Interviewer: How does a nanobody grip a surface that mixes greasy side chains, which favor burial, with acidic ones, which favor water? That is the problem at this site on a Fido domain-containing protein from Rhodobacterales.

The target is: MTAEENGYAWPNADAILDETSAFMDTMGHRMVLNDRDAFEAGLERARSAAEYQPEAKLAYLAALMYDGIATPHALMDGNKRAGAIAALTLITLNGSFLDVSETDLEAKLRARVAGKLSVSDLAEYFEANTYPDIQ

The starting binder is: EVQLVESGGGLVQPGGSLTLSCAASGFIYSFFPRAWYRQAPGKKRELVAAISGTGRTKYMDSVKGRFTISRDNAKNSVYLQMNSLRAEDTAVYYCARYSRGKDDDYSWGQGTLVTVSS

A model of the two together, with the target as the first chain:
Amino acid sequence: MTAEENGYAWPNADAILDETSAFMDTMGHRMVLNDRDAFEAGLERARSAAEYQPEAKLAYLAALMYDGIATPHALMDGNKRAGAIAALTLITLNGSFLDVSETDLEAKLRARVAGKLSVSDLAEYFEANTYPDIQ
Amino acid sequence: EVQLVESGGGLVQPGGSLTLSCAASGFIYSFFPRAWYRQAPGKKRELVAAISGTGRTKYMDSVKGRFTISRDNAKNSVYLQMNSLRAEDTAVYYCARYSRGKDDDYSWGQGTLVTVSS
């Protein structure tokens, strides 16, 4: 039994990169992917955690996914944005949404990369603010 | 900071139609559910319609079948198509993020006035 069959739908690496590229284009920047293997490893961190920790909650997996993408330098630029897109995609694919202001979310995501917020703290923030999607 | 700009209101006869528009900014706009609210004079602001990031919708009972919410994530925009308008639909209409658990998290715009009158 895989995580997809037993629990979670997982974001596709190309879809995350395409969405990140589209957003960066609106800002006048071309996305440059320096290390695809590092990017995919960061994306897979949450899937691996779910396999080894069957009690792991969606919010924790989203926090791991953000951290696994945002902290390595797989992209020349936009690593935090790619991590945010991946984590929010994971939450959305699994029937939930994050109910926070964009400003508050950005502050938390920056604090994580700056080392001022632990991954566990980010997971708690996500868990406190994740709700079932509109029915 | 996210700014929300509502437009498309006006004076219309009963049975008429209007399309409301709301433009927003923000790099992760598509992941946040959006909503239209309305407030008539002397009444509380009420949810009219909501749309999720994946396109799921909900409507207050009195507008089902007459109003359609939609979004265009490429333009960071949300729309409300209002058909078969009634006098009771007269209100200022506001665009905002849909929220289930946050107090005072909304940044309300000026709204757009819809008046349905003969």
């Amino acid at each position: 039994m895989t995580a997809e069959e037993n629990g979670y739908a997982w974001p596709n690496a190309d879809a995350i990169l395409d969405e990140t590229s589209a957003f960066m284009d609106t800002m006048g920047h071309r996305m440059v992917l320096n290390d695809r293997d590092a990017f995919e490893a960061g994306l897979e961190r949450a899937r691996s955690a779910a396999e080894y920790q069957p009690e792991a909650k969606l919010a924790y997996l989203a926090a791991l996914m953000y951290d696994g993408i945002a902290t390595p330098h797989a992209l020349m630029d936009g690593n935090k944005r790619a991590g945010a897109i991946a984590a929010l995609t994971l939450i959305t694919l699994n029937g939930s949404f994050l109910d926070v202001s964009e400003t508050d979310l950005e502050a938390k995501l920056r604090a994580r990369v700056a080392g001022k917020l632990s991954v566990s703290d980010l997971a708690e923030y996500f868990e406190a603010n994740t709700y079932p999607d509109i029915q | 900071e996210v700014q929300l700009v509502e437009s498309g209101g006006g004076l219309v006869q009963p049975g008429g139609s209007l399309t409301l528009s709301c433009a927003a900014s923000g790099f992760i706009y598509s992941f946040f559910p959006r909503a239209w609210y309305r407030q008539a004079p002397g009444k509380k602001r009420e949810l009219v319609a909501a749309i999720s990031g994946t396109g799921r919708t909900k409507y207050m009972d009195s507008v089902k079948g007459r109003f359609t919410i939609s979004r265009d994530n490429a333009k960071n925009s949300v729309y409300l198509q209002m058909n078969s308008l009634r006098a009771e639909d007269t209100a200022v209409y506001y665009c905002a993020r849909y929220s289930r658990g946050k107090d005072d998290d909304y940044s309300w715009g000026q709204g757009t006035l819809v008046t349905v009158s003969s």

Designer: Every structure and binding verdict here comes from computation, not experiment. Numbering runs sequentially along each chain, not by an antibody scheme, and all substitutions are in the binder.

Interviewer: Evaluate the effect of S52R, R97S and R100K on affinity.

Designer: Predicted affinity decreases sharply, so the starting design stays. Binder S52 touched target I134, R97 formed a salt bridge with target D99, and R100 lay against target F97 and Y131. The variant cannot be placed reliably, so blaming the lost bridge is only an inference.

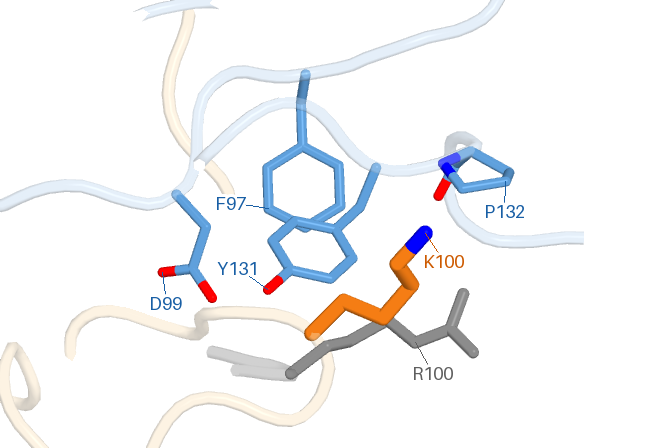
R100K laid onto the earlier pose, with the old side chain gray, the new one orange, and target F97, D99 and Y131 blue. Dashes in these pictures mark polar contacts in a single prediction; only those that persist from model to model count as bonds in the text.

Interviewer: With F31E, T54R and R97L, is binding tightened or loosened?

Designer: Greatly loosened, by the look of the prediction, and no dependable pose emerges. F31, in CDR1, rested on target I85 and L88, probably poor company for glutamate. But T54's hydrogen bond to target D133 and R97's bridge are also at stake.

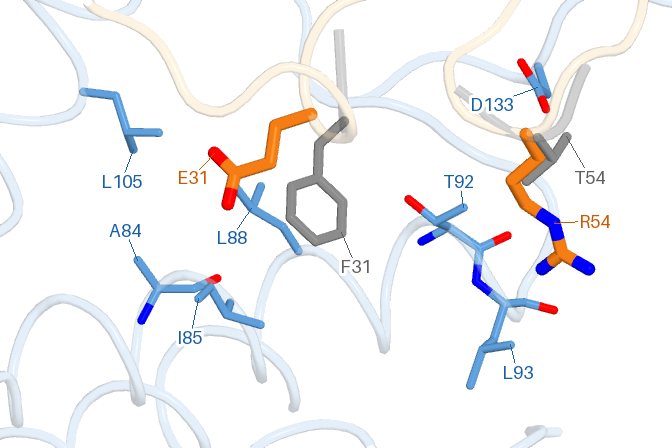
F31E and T54R laid onto the earlier pose, near target I85, L88, T92 and D133.

Interviewer: Do S30R and F32Y give better affinity than the start has?

Designer: Yes, better predicted affinity, making this the best design so far. In CDR1, S30 only grazed target E19, whereas the longer, positive arginine forms a salt bridge with it. F32 lay against target V100 and E102; tyrosine meets target F97 and hydrogen-bonds to the V100 backbone. The pose shifts too, and neither substitution can take sole credit.

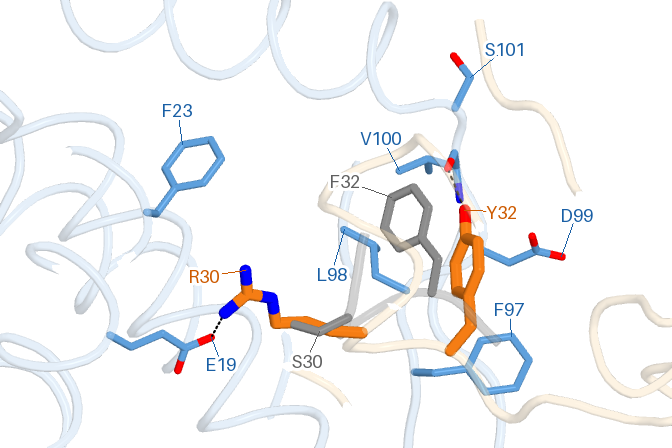
F32Y and S30R with target E19, F97 and V100.

Interviewer: Building on that, evaluate G26E, F27I and G53N.

Designer: No discernible effect on predicted affinity, so they are not kept. Binder E26 brings a like charge near target E102, and I27 loses phenylalanine's contact with target L88. In CDR2, N53 adds a hydrogen bond to target D133. Gains and losses may cancel.

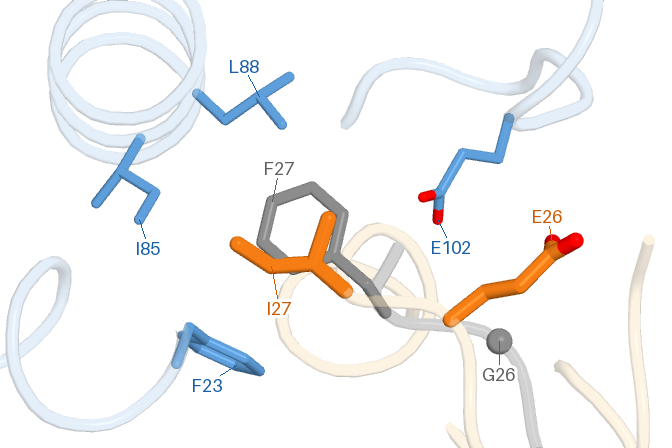
F27I and G26E with target F23, I85, L88 and E102.

Interviewer: Do I28H, R30H and R56T tighten or loosen binding?

Designer: They are predicted to loosen it greatly. I28 touched target V100, R30 paired with target E19, and R56 met target Q135. Histidine, shorter and mostly neutral, probably cannot replace that salt bridge, though there is no trustworthy pose to check.

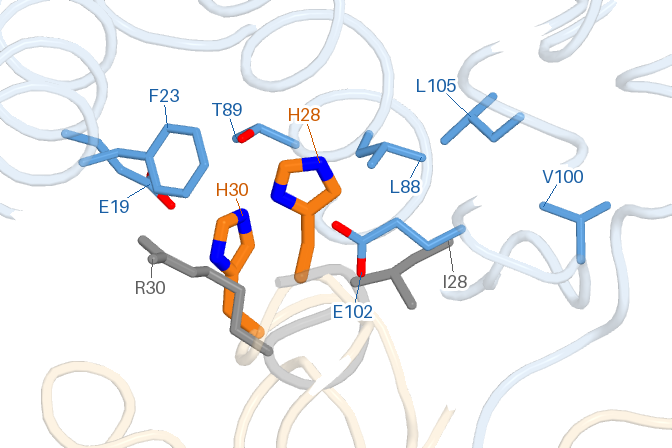
I28H and R30H laid onto the earlier pose, near target E19, L88 and V100.

Interviewer: Do S52D and R56S give better affinity than the best design so far?

Designer: No, poorer predicted affinity. In CDR2, D52 keeps serine's contact with target I134 but sits close to target D133, where like charges may repel. Shortening R56 gives up target Q135, and binder G53 loses its backbone hydrogen bond to D133.

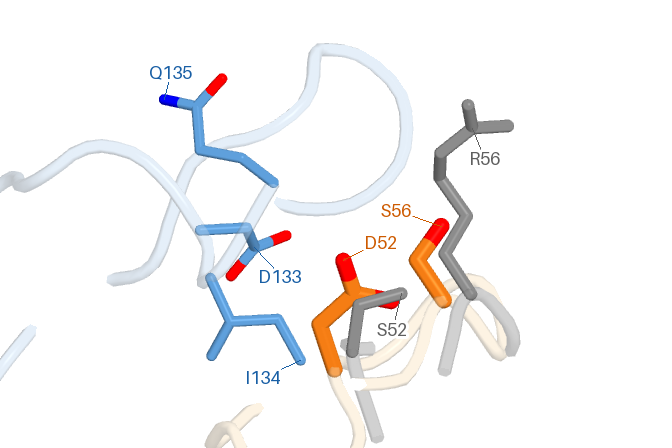
S52D and R56S with target D133, I134 and Q135.

Interviewer: Evaluate the effect of I51L and T54I.

Designer: Computed affinity is about unchanged, and neither is kept. Binder position 51 only skims target I134 either way. I54 extends threonine's contact with target T92 to L93, but the extra greasy contact brings no evident benefit.

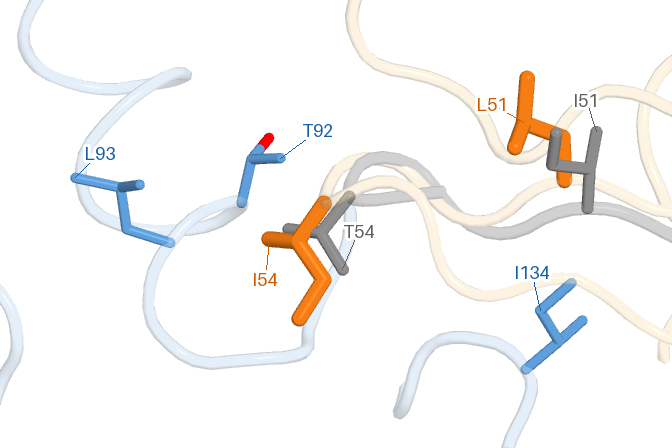
T54I and I51L with target T92, L93 and I134.

Interviewer: With F31Y and S52T, is binding tightened or loosened?

Designer: Loosened, as modelled. Y31 keeps target L88 and gains a hydrogen bond to target E19, while T52 trades target I134 for D133. Binder F27, P33 and G53 lose contacts, which may outweigh the new bond.

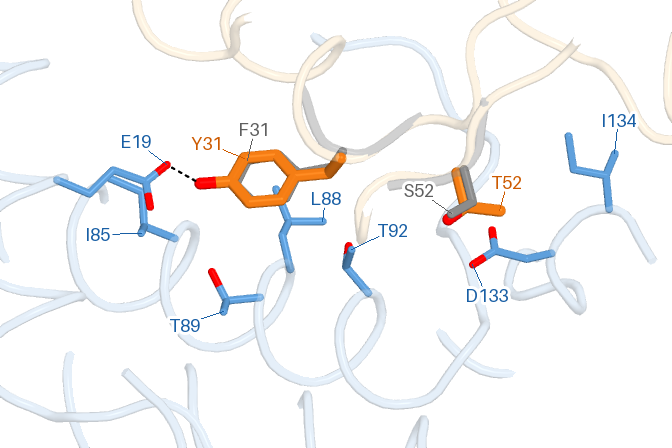
F31Y and S52T with target E19, L88, D133 and I134.

Interviewer: Do R100P and K102N improve on the best design so far?

Designer: No, poorer affinity is expected. In CDR3, proline keeps arginine's contact with target F97 and Y131, but loses the salt bridge to target D99 and the hydrogen bond to Y131, a plausible cost. Binder position 102 has no stable partner before or after.

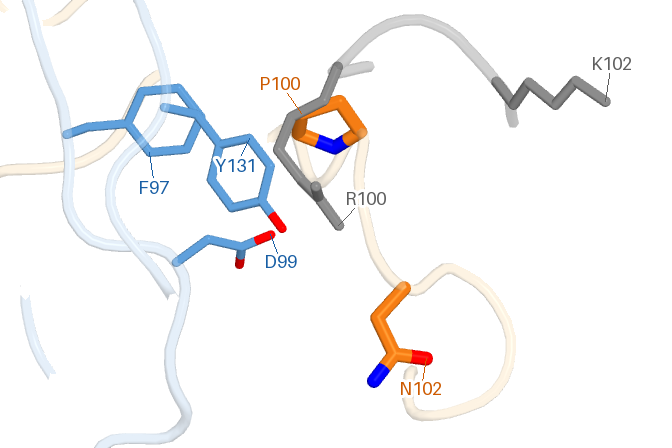
R100P and K102N with target F97, D99 and Y131.

Interviewer: Evaluate R34M, R100P and D105P.

Designer: Predicted affinity increases, and all are carried forward in the new best design so far. Binder P100 again gives up polar bonds while staying against target F97 and Y131. Binder positions 34 and 105 make no lasting target contact in either form. The pose shifts, with binder I28 taking over target F23 and I85 from F27. The contacts don't explain the gain; the prolines may stiffen CDR3 in a useful shape.

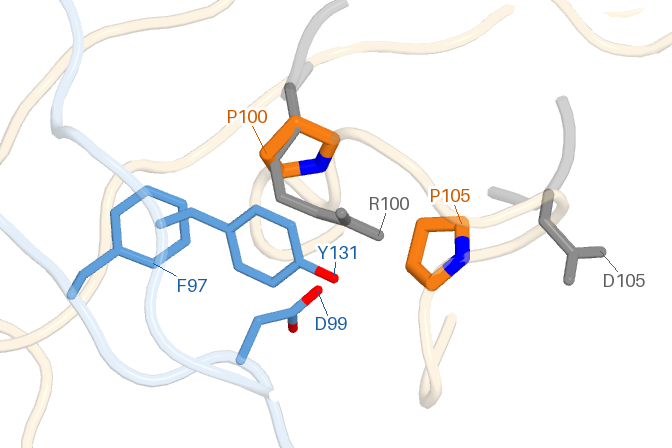
R100P and D105P with target F97, D99 and Y131.

Interviewer: From there, do Y98M and Y106M tighten or loosen binding?

Designer: They loosen it greatly, by the prediction. Y98 lay against target F97 and I134, and methionine keeps only I134. Y106 covered target D99, V100 and S101, where methionine finds no steady hold. Broad rings seem to cover this surface better than flexible chains do.

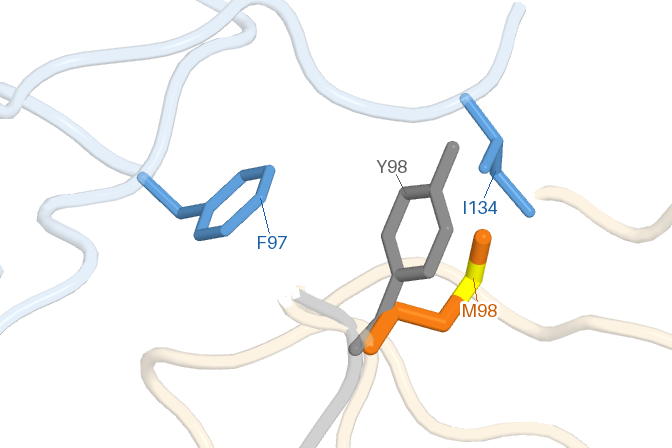
Y98M with target F97 and I134.

Interviewer: Do F31W and P33I give better affinity?

Designer: No, poorer modelled affinity. F31 nestled among target I85, L88, T89 and T92; tryptophan keeps only I85 and L88, perhaps being too bulky. I33 retains proline's contact with target F97 and adds I134, but may change the loop's shape.

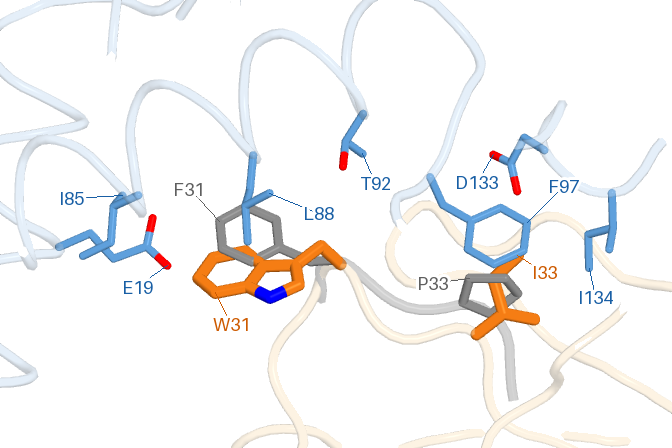
F31W and P33I with target I85, L88, F97 and I134.

Interviewer: Evaluate the effect of R30S and K102L.

Designer: Expected affinity decreases sharply. R30 bridged to target E19 and hydrogen-bonded to T89, while K102, in this pose, bridged to target D99. Neither replacement holds a steady contact, so lost charge pairing is a likely cause.

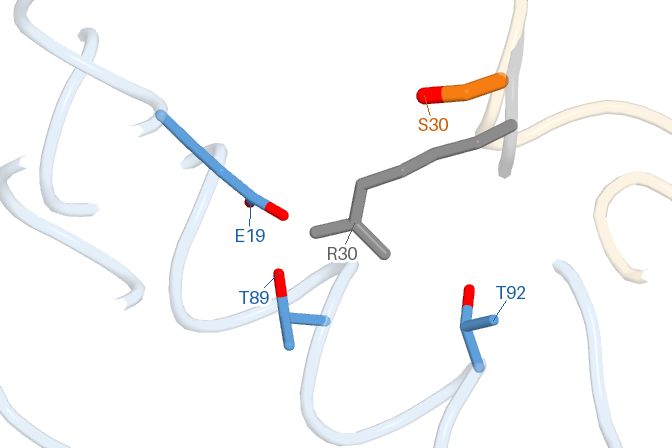
R30S with target E19, T89 and T92.

Interviewer: With R30S and P100R, is binding tightened or loosened?

Designer: Much loosened, by the look of the model. S30 again forfeits the bridge to target E19. Restored R100 keeps target F97 and Y131 and adds hydrogen bonds, but binder K102 loses its bridge to target D99, so the cost of R30S is still not isolated.

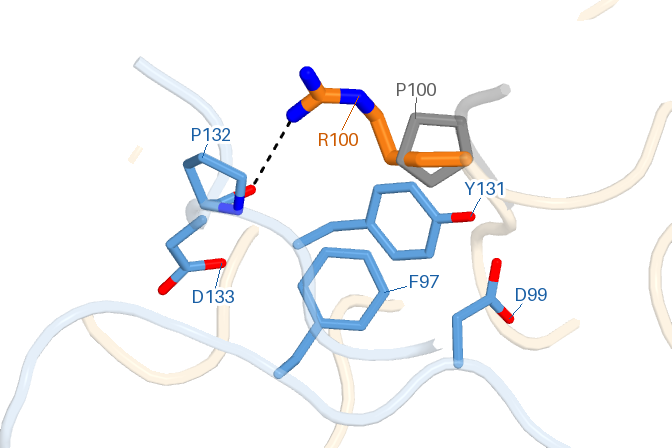
P100R with target F97, D99, Y131 and P132.

Interviewer: Do I28F and K102S give better affinity than the best design so far?

Designer: No, about equal predicted affinity, so they are left behind. F28 trades target F23 and I85 for A84, L88, E102 and L105. S102 loses the bridge to target D99. Either the ring compensates or that bridge matters little.

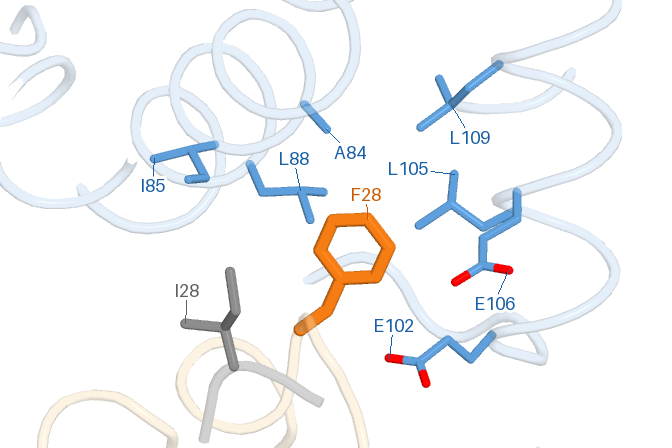
I28F with target A84, L88, E102 and L105.

Interviewer: Evaluate R56L and K102R.

Designer: No discernible effect is predicted, and neither is adopted. Leucine touches target I134 and Q135 as R56 did, suggesting that charge is dispensable there. Binder R102 only brushes target D99, another hint that lysine's bridge is not essential.

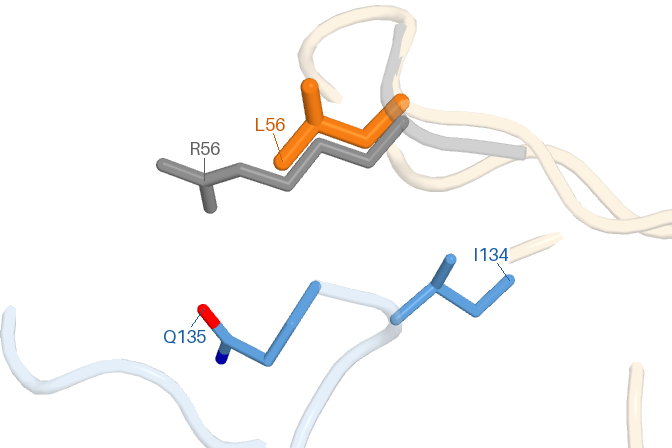
R56L with target I134 and Q135.

Interviewer: With P33A and Y106H, is binding tightened or loosened?

Designer: Greatly loosened, in the prediction. Yet A33 still touches target F97, and H106 still covers target D99, V100 and S101. Small losses at binder R56 and K102 hardly explain the drop; proline's rigidity or tyrosine's larger ring may matter.

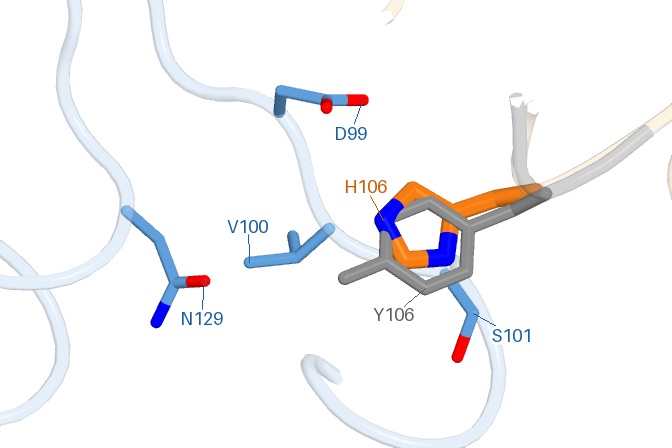
Y106H with target D99, V100 and S101.

Interviewer: Which design comes out best overall?

Designer: The one carrying S30R, F32Y, R34M, R100P and D105P. It is predicted to bind far better than the start, with a confidently modelled interface.

Its sequence is: EVQLVESGGGLVQPGGSLTLSCAASGFIYRFYPMAWYRQAPGKKRELVAAISGTGRTKYMDSVKGRFTISRDNAKNSVYLQMNSLRAEDTAVYYCARYSPGKDDPYSWGQGTLVTVSS

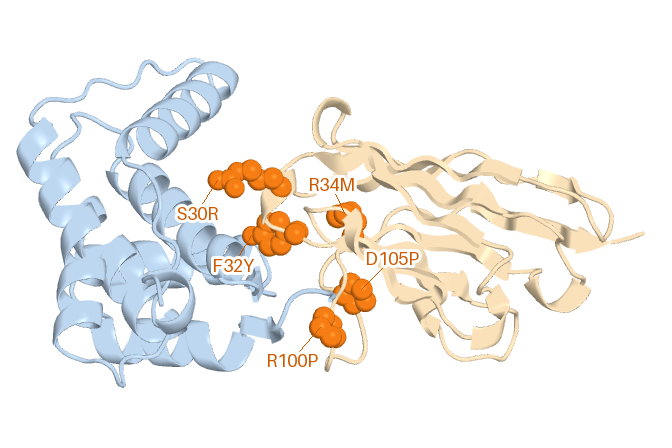
The final complex, target pale blue and binder pale orange, with side chains that differ from the start as orange spheres.

Interviewer: What does this target want from a binder?

Designer: The predictions favor close hydrophobic packing, with polar partners for the acids. In CDR1, that means a greasy residue at 28 and phenylalanine at 31 against the target's helical patch around I85 and L88, with arginine at 30 reaching target E19. Binder P33, Y98 and P100 gather on target F97, binder Y106 covers target D99 to S101, and binder Y32 and R97 offer target E102 a hydrogen bond and a positive charge. Binder positions 51, 54, 56 and 102 look more tolerant.

They disfavor designs that put acid at binder 31 or 52, enlarge F31, shorten R30, or replace P33, R97 or the CDR3 tyrosines. Since the substitutions came in groups, each preference is an inference, and proline at 100 is favored only alongside M34 and P105.